# Reading an antibody interface: mutations against a single-stranded DNA-binding protein

The target is a single-stranded DNA-binding protein from Bacillales, possibly just one domain of it: MDCLKLAIQEVENLNPGEMFLVKDLFKGYEWNRLAIGDRRSLGALFLHEVKYGELSGVIEIGIKSSANQQQYKKR

The starting binder is an antibody Fv: VH: QVQLVQSGAEVKKPGASVKVSCKAFGYTEGYYSFHWVRQAPGQGLEWVGWIIFAVGLTKYAQKFQGRVTMTRDTSISTAYMELSRLRSDDTAVYYCARRVKNPDGKLTYVWGQGTMVTVSS VL: DIQMTQSPSSVSASVGDRVTIACRASQDTYGNLNWYQQRPGKAPQLLIYAASNRASGVPSRFSGSGSGTDFTLTINSLQPEDFATYYCQQYYQSTRTFGGGTKLEIK

In silico complex, binder last:
Amino acid sequence: MDCLKLAIQEVENLNPGEMFLVKDLFKGYEWNRLAIGDRRSLGALFLHEVKYGELSGVIEIGIKSSANQQQYKKR
Amino acid sequence: QVQLVQSGAEVKKPGASVKVSCKAFGYTEGYYSFHWVRQAPGQGLEWVGWIIFAVGLTKYAQKFQGRVTMTRDTSISTAYMELSRLRSDDTAVYYCARRVKNPDGKLTYVWGQGTMVTVSS
Amino acid sequence: DIQMTQSPSSVSASVGDRVTIACRASQDTYGNLNWYQQRPGKAPQLLIYAASNRASGVPSRFSGSGSGTDFTLTINSLQPEDFATYYCQQYYQSTRTFGGGTKLEIK
């Protein structure tokens, strides 16, 4: 999935301590072009990379936002 | 159990290219990366790069940018590393390694047996 | 890239000794530090991940510690099979880097 690849690449531009949602890794117009089902799939795949993939140990899993979106933190 | 088997030893002349394969057996699911690490005779470990198998995203060490290409074939569970414009200081054992989460929840790496690449005139 | 410096480059020790090996990063790794053991003629094996967690099957005599830029691998009660070369590696950056290695030899 091309959007997962883009999200993983953008993590490298985050500074230590920055909090983010997956949508924050995209320009607004890029995010708005994604269908709702693609946004949901991206969220699940990104979480998998944080738990088990190359983002493990680099990205911390936070609590969900008030809008029920998974929050993350760059270490 | 995941096992990695690499292609056989290669002897190359300076200026040539080499392509090393790393086939995974004992499949596990997920977005696991394959790492390539080399070791020149009598020297330390040097990280060459990684590829995320499912999506093909790669990262390379700066010294290999422009000379290394990592690819994969998902249908045969195989990762590849190709190094071009070989020179004598590329002589090394090339390892592939894969990150694995064991049932005990702990991480480890499974390593291939290594592929000796010799570059000599 | 983050540079990794190991010290000493070699150490001689006897079975039963306690050995410490140091690793220093040129910048903070935020605990993203692995230790590997490599026996002669063999592929490396992961010993410690995330600075202090033992990998599967690693004996408790191996321990890792440290934070920020300074890390230590400790081997308590050295065994004959522990004579090997040890490498640290940072994985905070997507471009991983190894330390130069520390060769542990029998005295």
């Amino acid at each position: 999935m091309d959007c997962l690849k883009l999200a993983i690449q953008e993590v490298e531009n985050l500074n230590p301590g920055e909090m983010f949602l997956v949508k924050d890794l995209f320009k607004g117009y890029e995010w708005n072009r994604l269908a709702i089902g693609d946004r949901r799939s991206l969220g699940a795949l990104f979480l998998h990379e944080v738990k088990y993939g190359e983002l493990s140990g680099v990205i911390e899993i936070g609590i969900k936002s008030s809008a029920n979106q998974q929050q993350y933190k760059k270490r | 159990q995941v096992q990695l088997v690499q292609s056989g030893a290669e002897v190359k002349k300076p200026g040539a290219s080499v392509k090393v394969s790393c086939k995974a057996f004992g499949y596990t699911e997920g977005y696991y990366s394959f790492h390539w690490v080399r070791q020149a005779p009598g020297q330390g470990l040097e990280w060459v790069g990684w590829i995320i198998f499912a999506v093909g995203l790669t990262k390379y060490a700066q010294k290999f940018q422009g000379r290394v290409t990592m690819t994969r074939d998902t249908s045969i569970s195989t990762a590849y590393m190709e190094l071009s414009r070989l020179r004598s200081d590329d002589t090394a054992v090339y390892y592939c390694a894969r990150r694995v989460k064991n049932p005990d929840g702990k991480l480890t790496y499974v390593w291939g047996q290594g592929t000796m690449v010799t570059v000599s005139s | 890239d983050i540079q990794m410096t190991q010290s000493p480059s070699s150490v001689s020790a006897s079975v039963g000794d306690r050995v410490t090996i140091a690793c220093r990063a040129s910048q903070d790794t935020y605990g993203n530090l692995n230790w590997y053991q490599q026996r002669p003629g063999k592929a490396p094996q992961l010993l410690i991940y995330a600075a202090s967690n033992r990998a599967s099957g690693v004996p408790s005599r191996f321990s890792g510690s440290g934070s920020g830029t300074d890390f230590t691998l400790t081997i308590n009660s050295l065994q004959p099979e522990d004579f090997a070369t040890y490498y640290c590696q940072q994985y905070y950056q997507s471009t991983r880097t190894f330390g130069g290695g520390t060769k542990l030899e029998i005295k």

Antibody residues are marked VH or VL and numbered sequentially along each chain. The site spans two helical stretches of the target, L4 to E12 and L45 to Y52, the loop from G53 to G57, and the terminal residues M1 and R75.

At the start, VH lies against the helices, VL reaches target E12, G57 and R75, and both chains meet at target E54. Each step mutates the incumbent, the best design so far, and is judged against it. Every structure and outcome here comes from computation, with nothing measured.

## Step 1: VH Y31→R and VH S33→T

Problem: What happens when CDR-H1 takes an arginine and a threonine?

Solution: The pair is predicted to impair binding severely. In the incumbent, VH Y31 rests against target L4, L45, H48 and E49, while VH S33 hydrogen-bonds to target E54. The variant cannot be placed reliably, so lost ring packing and crowding near E54 are only possible explanations.

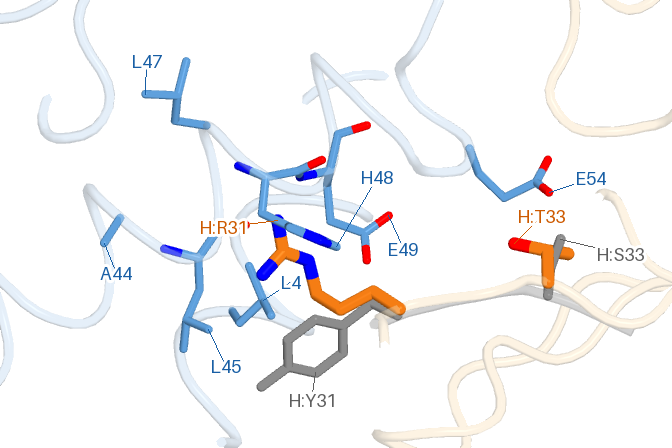
VH Y31→R and S33→T are overlaid on the incumbent's pose near target L45 and E54, with old side chains gray, new ones orange and target residues blue. Throughout, dashed lines are the polar contacts of just the one model drawn; the discussion ignores those that don't recur across predictions.

## Step 2: VH I52→K and VL Y92→H

Problem: How does the design fare with lysine in CDR-H2 and histidine in CDR-L3?

Solution: The calculation strongly disfavors it. VH I52 ordinarily touches target I8 and E54, and VL Y92 lies against target K74 while hydrogen-bonding to the R75 backbone. No dependable pose emerges, though burying a charge where isoleucine sat could be costly.

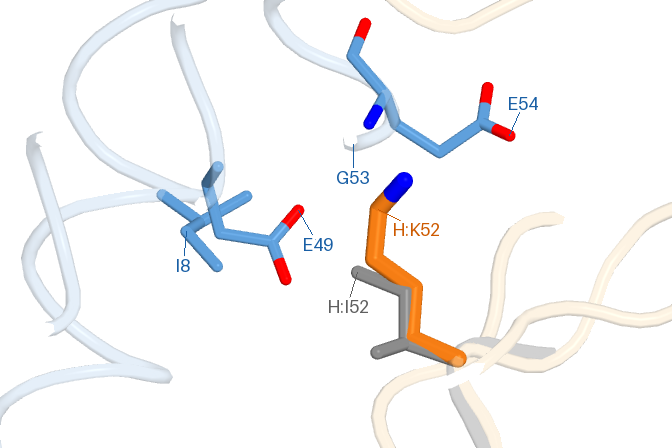
VH I52→K is overlaid on the incumbent's pose beside target I8 and E54.

## Step 3: VH I52→T, VL Y30→M and VL Y91→T

Problem: What follows from replacing an isoleucine and two tyrosines?

Solution: Binding is predicted to weaken greatly. VL Y30 in CDR-L1 gives up a ring that meets target P16 and R75, whereas VL Y91 only grazes target S56 and V58. Threonine at VH 52 also offers target I8 less nonpolar surface. Reduced packing is plausible, but the new contacts are uncertain.

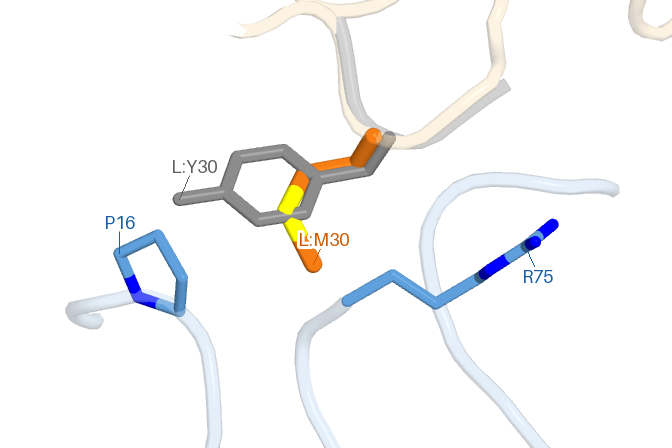
VL Y30→M is superimposed on the incumbent's pose near target P16 and R75.

## Step 4: VH R99→P and VL S94→R

Problem: What if CDR-H3 loses an arginine and CDR-L3 gains one?

Solution: The exchange is expected to hurt. VH R99 hydrogen-bonds to target S56 and the G53 backbone, and VL S94 to target E12. Proline cannot donate hydrogen bonds, and arginine may be too long for serine's place, although the variant's pose is unresolved.

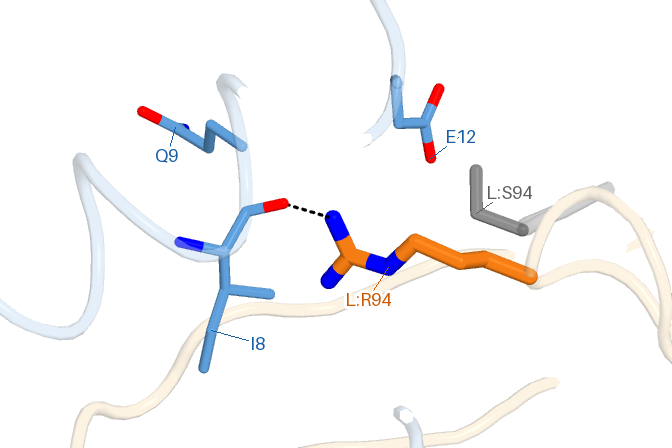
VL S94→R appears with target I8, Q9 and E12.

## Step 5: VH Y31→R and VL Y30→M

Problem: How do these two tyrosine replacements behave together?

Solution: They are heavily disfavored by the calculation. One removes a ring from the target's L45 and H48 patch, the other from P16 and R75. With no trustworthy pose and neither mutation tested alone, the cost cannot be divided between them.

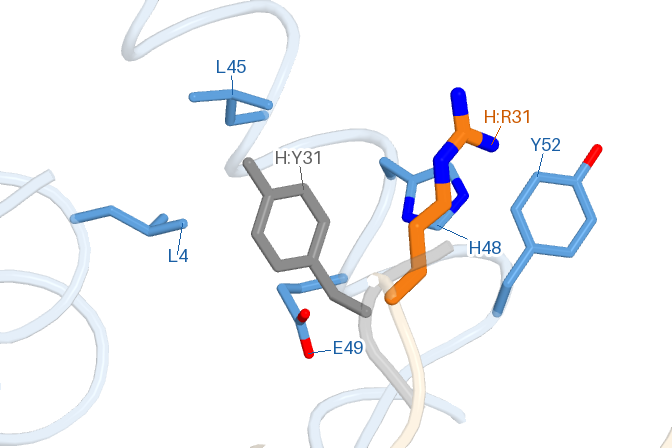
VH Y31→R is laid over the incumbent's pose near target L4, L45, H48 and E49.

## Step 6: VH Y31→R, VH S33→M and VL Y91→W

Problem: What happens when that VH arginine comes with larger side chains in CDR-H1 and CDR-L3?

Solution: Predicted binding falls sharply. The small VH S33 hydroxyl bonds to target E54, and methionine brings bulk with no equivalent donor. Tryptophan enlarges VL 91, which has only a glancing contact. Crowding may contribute, but the model settles on no clear arrangement.

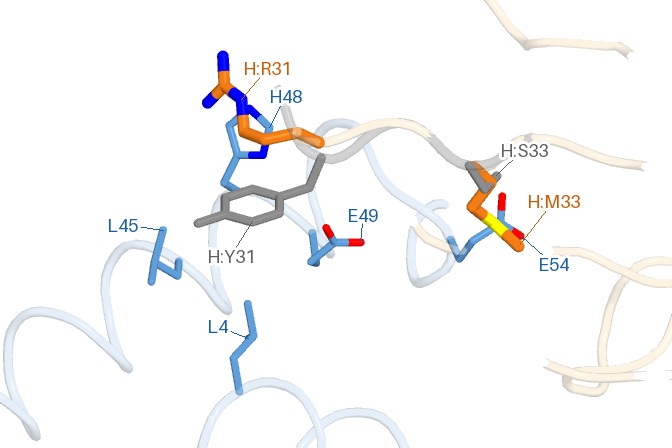
VH Y31→R and S33→M are overlaid on the incumbent's pose beside target H48, E49 and E54.

## Step 7: VL Y91→N and VL S94→R

Problem: Does this pair of CDR-L3 mutations help or hurt?

Solution: It is predicted to impair binding. Arginine might seem a natural partner for target E12, to which VL S94 hydrogen-bonds, yet as in step 4 the complex is poorly defined. Opposite charges may be of little use without a geometric fit. The starting design remains the incumbent.

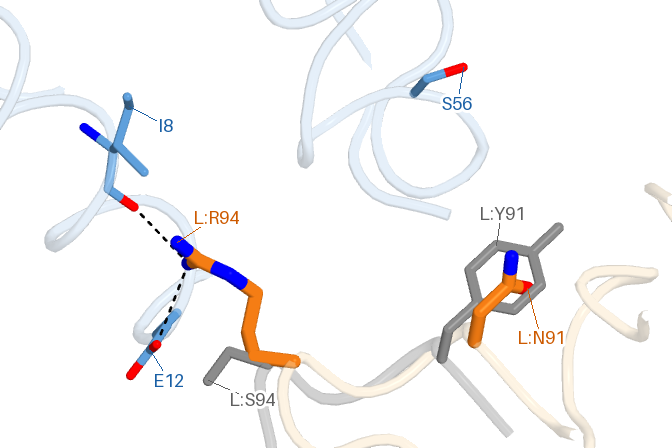
VL S94→R and Y91→N are shown with target I8, E12 and S56.

## Step 8: VH A54→Y and VL G31→E

Problem: What comes of enlarging two tiny residues in CDR-H2 and CDR-L1?

Solution: Binding is predicted to strengthen greatly, and both mutations enter the incumbent. Neither original residue has a steady target contact. Now VH Y54 lies against target L45, and VL E31 forms a salt bridge with target R75.

Elsewhere, VH W50 gains packing with target E54, VH V55 with target L4, and VH K101 hydrogen-bonds to target Y52. VL Y30 and Y92 let go of target P16 and K74, respectively. The benefit probably comes from putting idle positions to work, though neither mutation can claim it alone.

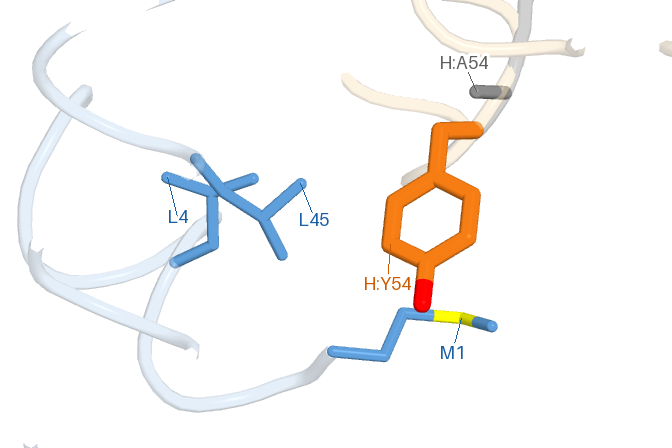
VH A54→Y is drawn with target M1, L4 and L45.

## Step 9: VH V55→Y and VL Y30→W

Problem: What if the neighboring positions grow as well?

Solution: This is expected to hurt badly. VH Y55 keeps valine's contacts with target M1 and L4 and adds L45, while VL W30 still meets target R75. However, hydrogen bonds vanish between VH K101 and target Y52 and between VL N32 and target R75. The larger rings may push the interface out of alignment.

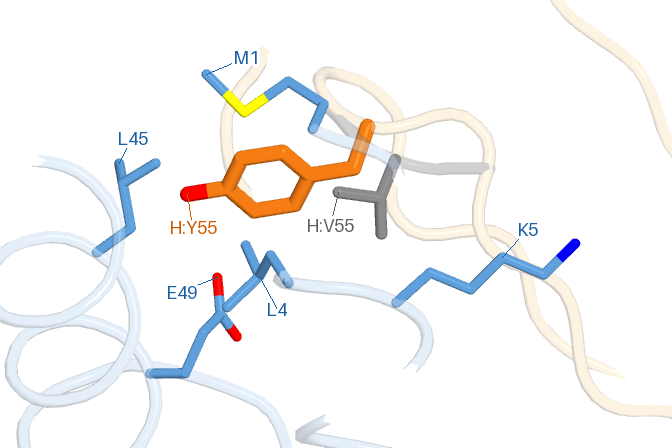
VH V55→Y appears beside target M1, L4 and L45.

## Step 10: VH Y31→E and VH R99→L

Problem: How do an acid in CDR-H1 and a leucine in CDR-H3 compare with the incumbent?

Solution: The calculation disfavors them. VH Y31 packs against target L45 and H48, but glutamate merely brushes H48 and E49, whose like charge may repel it. VH L99 forfeits arginine's hydrogen bond to the target G53 backbone and scarcely reaches Y52.

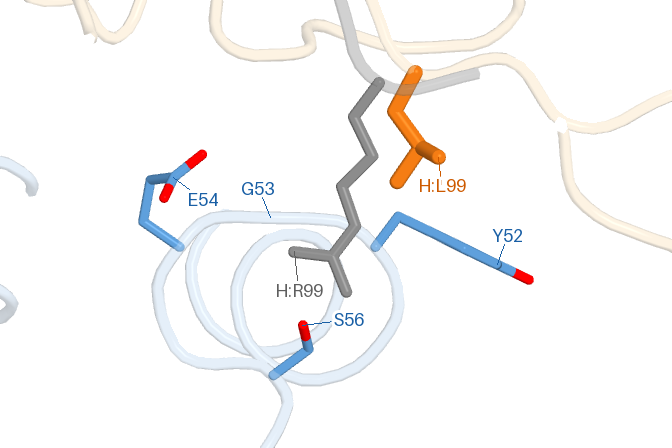
VH R99→L is shown near target Y52, G53 and E54.

## Step 11: VH V55→F and VH L57→Y

Problem: What happens when two aliphatic CDR-H2 residues become aromatic?

Solution: A large loss of binding is predicted. VH V55 covers target M1 and L4, and VH L57 fits against target K5, I8 and Q9. Rigid rings may suit this helix poorly, in line with step 9, but there is no reliable pose to confirm it.

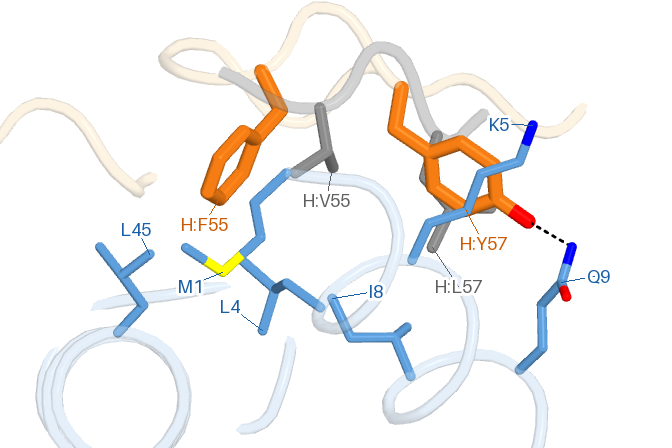
VH V55→F and L57→Y are drawn with target M1, L4, K5, I8 and Q9.

## Step 12: VH V55→I, VL N32→D and VL S94→M

Problem: What is the effect of isoleucine in CDR-H2, aspartate in CDR-L1 and methionine in CDR-L3?

Solution: The trio is predicted to improve binding and is carried forward. VH I55 retains target M1 and L4 and adds K5. VL D32 trades asparagine's hydrogen bonds to target G57 and R75 for a salt bridge with R75. VL M94 replaces a hydrogen bond to target E12 with packing across I8, E12 and L55, suggesting that this spot suits a flexible nonpolar chain.

VH Y54 also gains contact with target L4 and a hydrogen bond to E49. Each mutation's share of the improvement is unknown.

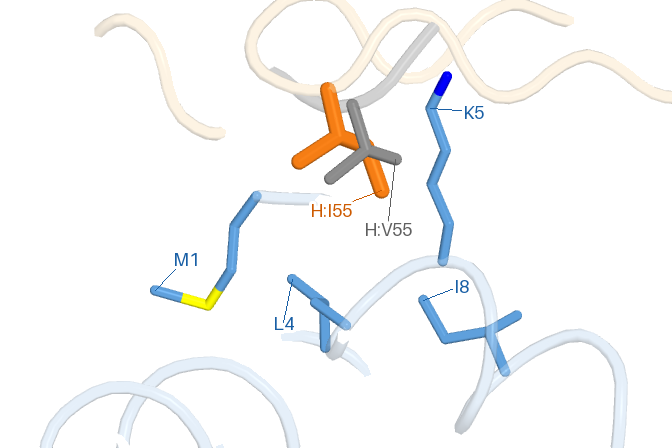
VH V55→I appears with target M1, L4, K5 and I8.

## Step 13: VH Y54→W and VL Y30→W

Problem: How does tryptophan compare with tyrosine at these positions?

Solution: The double swap is predicted to weaken binding. VH W54 only skims target M1, losing tyrosine's packing on L4 and L45 and its hydrogen bond to E49. VL W30 stays against target R75, so the VH mutation seems the likelier cause.

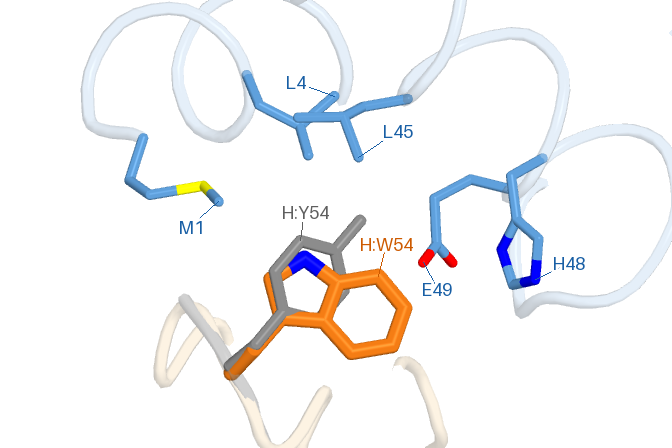
VH Y54→W is shown among target M1, L4, L45 and E49.

## Step 14: VH S33→R and VL Y91→F

Problem: What if CDR-H1 gains a positive charge while CDR-L3 sheds a hydroxyl?

Solution: The variant is strongly disfavored by the calculation. VH R33 forms a salt bridge with target E49 and bonds to the backbone of E54, in place of serine's bond to that residue. VL F91 keeps its backbone bond to target S56 and adds packing there. Yet VH W50 loses target E54, and VH Y54 loses target L4 and L45. Making room for arginine may cost more than its salt bridge returns.

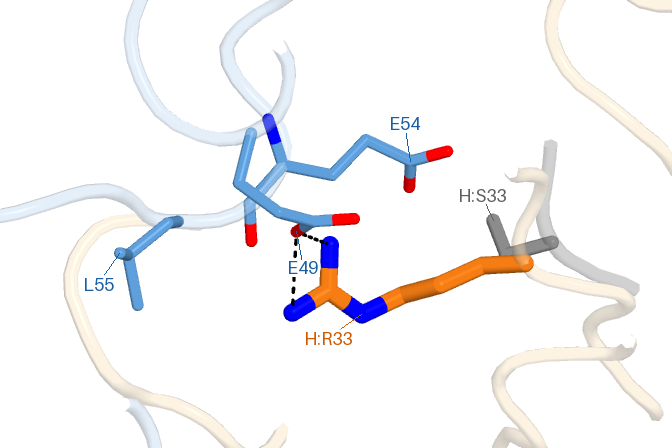
VH S33→R is drawn beside target E49, E54 and L55.

## Step 15: VH Y32→D, VH L57→W and VL R96→D

Problem: Where do two aspartates and a tryptophan take the design?

Solution: They are expected to hurt greatly. VL R96 in CDR-L3 makes a salt bridge with target E54 and a hydrogen bond to S56, so an acid here probably meets repulsion. Tryptophan may overfill the place of VH L57 along target K5, I8 and Q9, while VH Y32 has no steady contact to lose. The variant's placement is uncertain.

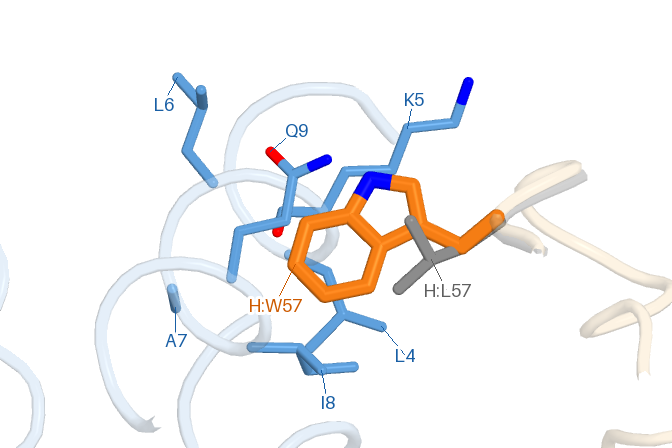
VH L57→W is superimposed on the incumbent's pose near target K5, I8 and Q9.

## Step 16: VH Y54→N and VH K59→R

Problem: How does CDR-H2 respond to an asparagine and an arginine?

Solution: Modelled binding weakens. VH R59 preserves lysine's salt bridge with target E12, but VH N54 keeps none of tyrosine's contacts with target L4, L45 and E49. VH Y31 picks up packing on target L4 and E49, apparently too little to compensate.

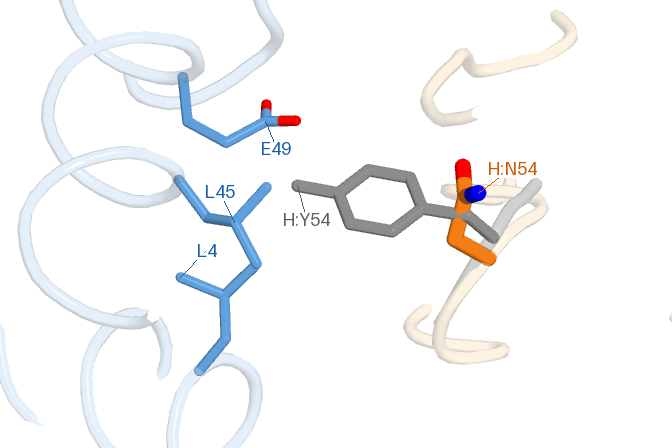
VH Y54→N appears with target L4, L45 and E49.

## Step 17: VH Y31→N, VL D32→Y and VL M94→R

Problem: What results from changing CDR-H1, CDR-L1 and CDR-L3 at once?

Solution: The combination is predicted to impair binding severely. It removes the VH Y31 ring from target L45, the VL D32 charge from target R75, and the VL M94 chain from target I8, E12 and L55. Without a credible pose, any of these could be responsible.

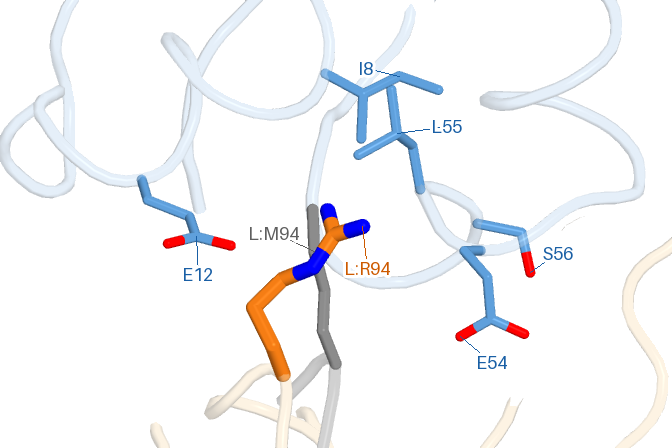
VL M94→R is shown near target I8, E12 and L55.

## Step 18: VH Y31→K and VH K101→Y

Problem: What if CDR-H1 and CDR-H3 trade a tyrosine and a lysine?

Solution: The calculation favors the trade, and both mutations are kept. VH K31 maintains contact with target L45 and adds H48, presumably through its hydrocarbon stem. VH K101 has no steady contact in the incumbent, whereas Y101 settles against target Y52. VH R99 also gains packing on target E54.

VH 31 can therefore lose its ring and carry a positive charge. The earlier arginine variants had different companion mutations and a different background, so their results need not reflect charge.

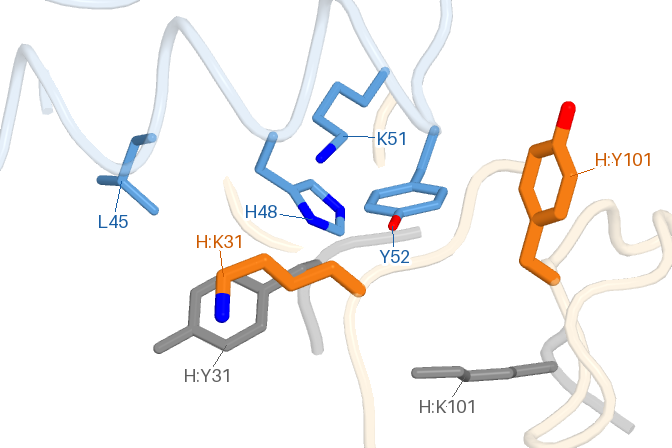
VH Y31→K and K101→Y are drawn with target L45, H48 and Y52.

## The resulting design

The best design overall comes from step 18 and is predicted to bind far better than the start. It carries VH Y31→K, A54→Y, V55→I and K101→Y, with VL G31→E, N32→D and S94→M.

Its sequence is: VH: QVQLVQSGAEVKKPGASVKVSCKAFGYTEGKYSFHWVRQAPGQGLEWVGWIIFYIGLTKYAQKFQGRVTMTRDTSISTAYMELSRLRSDDTAVYYCARRVYNPDGKLTYVWGQGTMVTVSS VL: DIQMTQSPSSVSASVGDRVTIACRASQDTYEDLNWYQQRPGKAPQLLIYAASNRASGVPSRFSGSGSGTDFTLTINSLQPEDFATYYCQQYYQMTRTFGGGTKLEIK

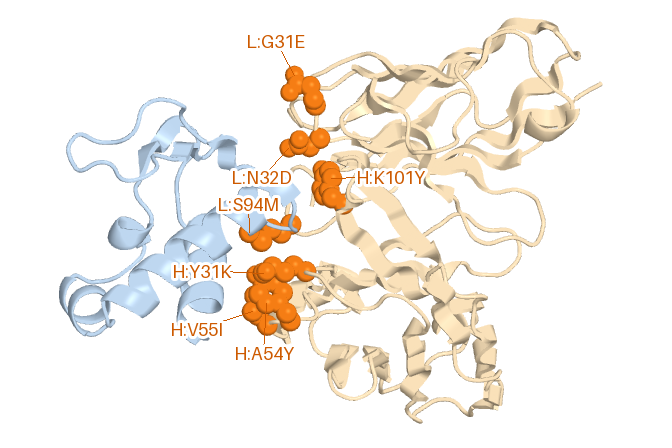
The whole final complex shows the target in pale blue, the binder in pale orange and side chains that differ from the start as orange spheres.

## What this target wants from a binder

Because mutations come in groups, preferences at single positions are inferences. Around target E54, the predictions favor keeping the original network: hydrogen bonds from VH S33 and H35, packing from VH W50 and I52, and positive charge from VH R99 and VL R96. They also favor acids at VL 31 and 32 facing target R75, flanked by VL Y30 and Y92, and a basic VH 59 facing target E12.

Along the helices, the favored residues are aliphatic at VH 55 and 57 and methionine at VL 94. Tyrosine at VH 54 supplies both a ring for target L4 and L45 and a hydrogen bond to E49. Lysine at VH 31 and tyrosine at VH 101 together cover target L45, H48 and Y52.

The predictions argue against aromatics at VH 55 or 57, larger residues at VH 33, polar ones at VH 52, arginine at VL 94, and replacing VH Y54 or either arginine beside target E54. They favor new contacts that leave the central network largely intact.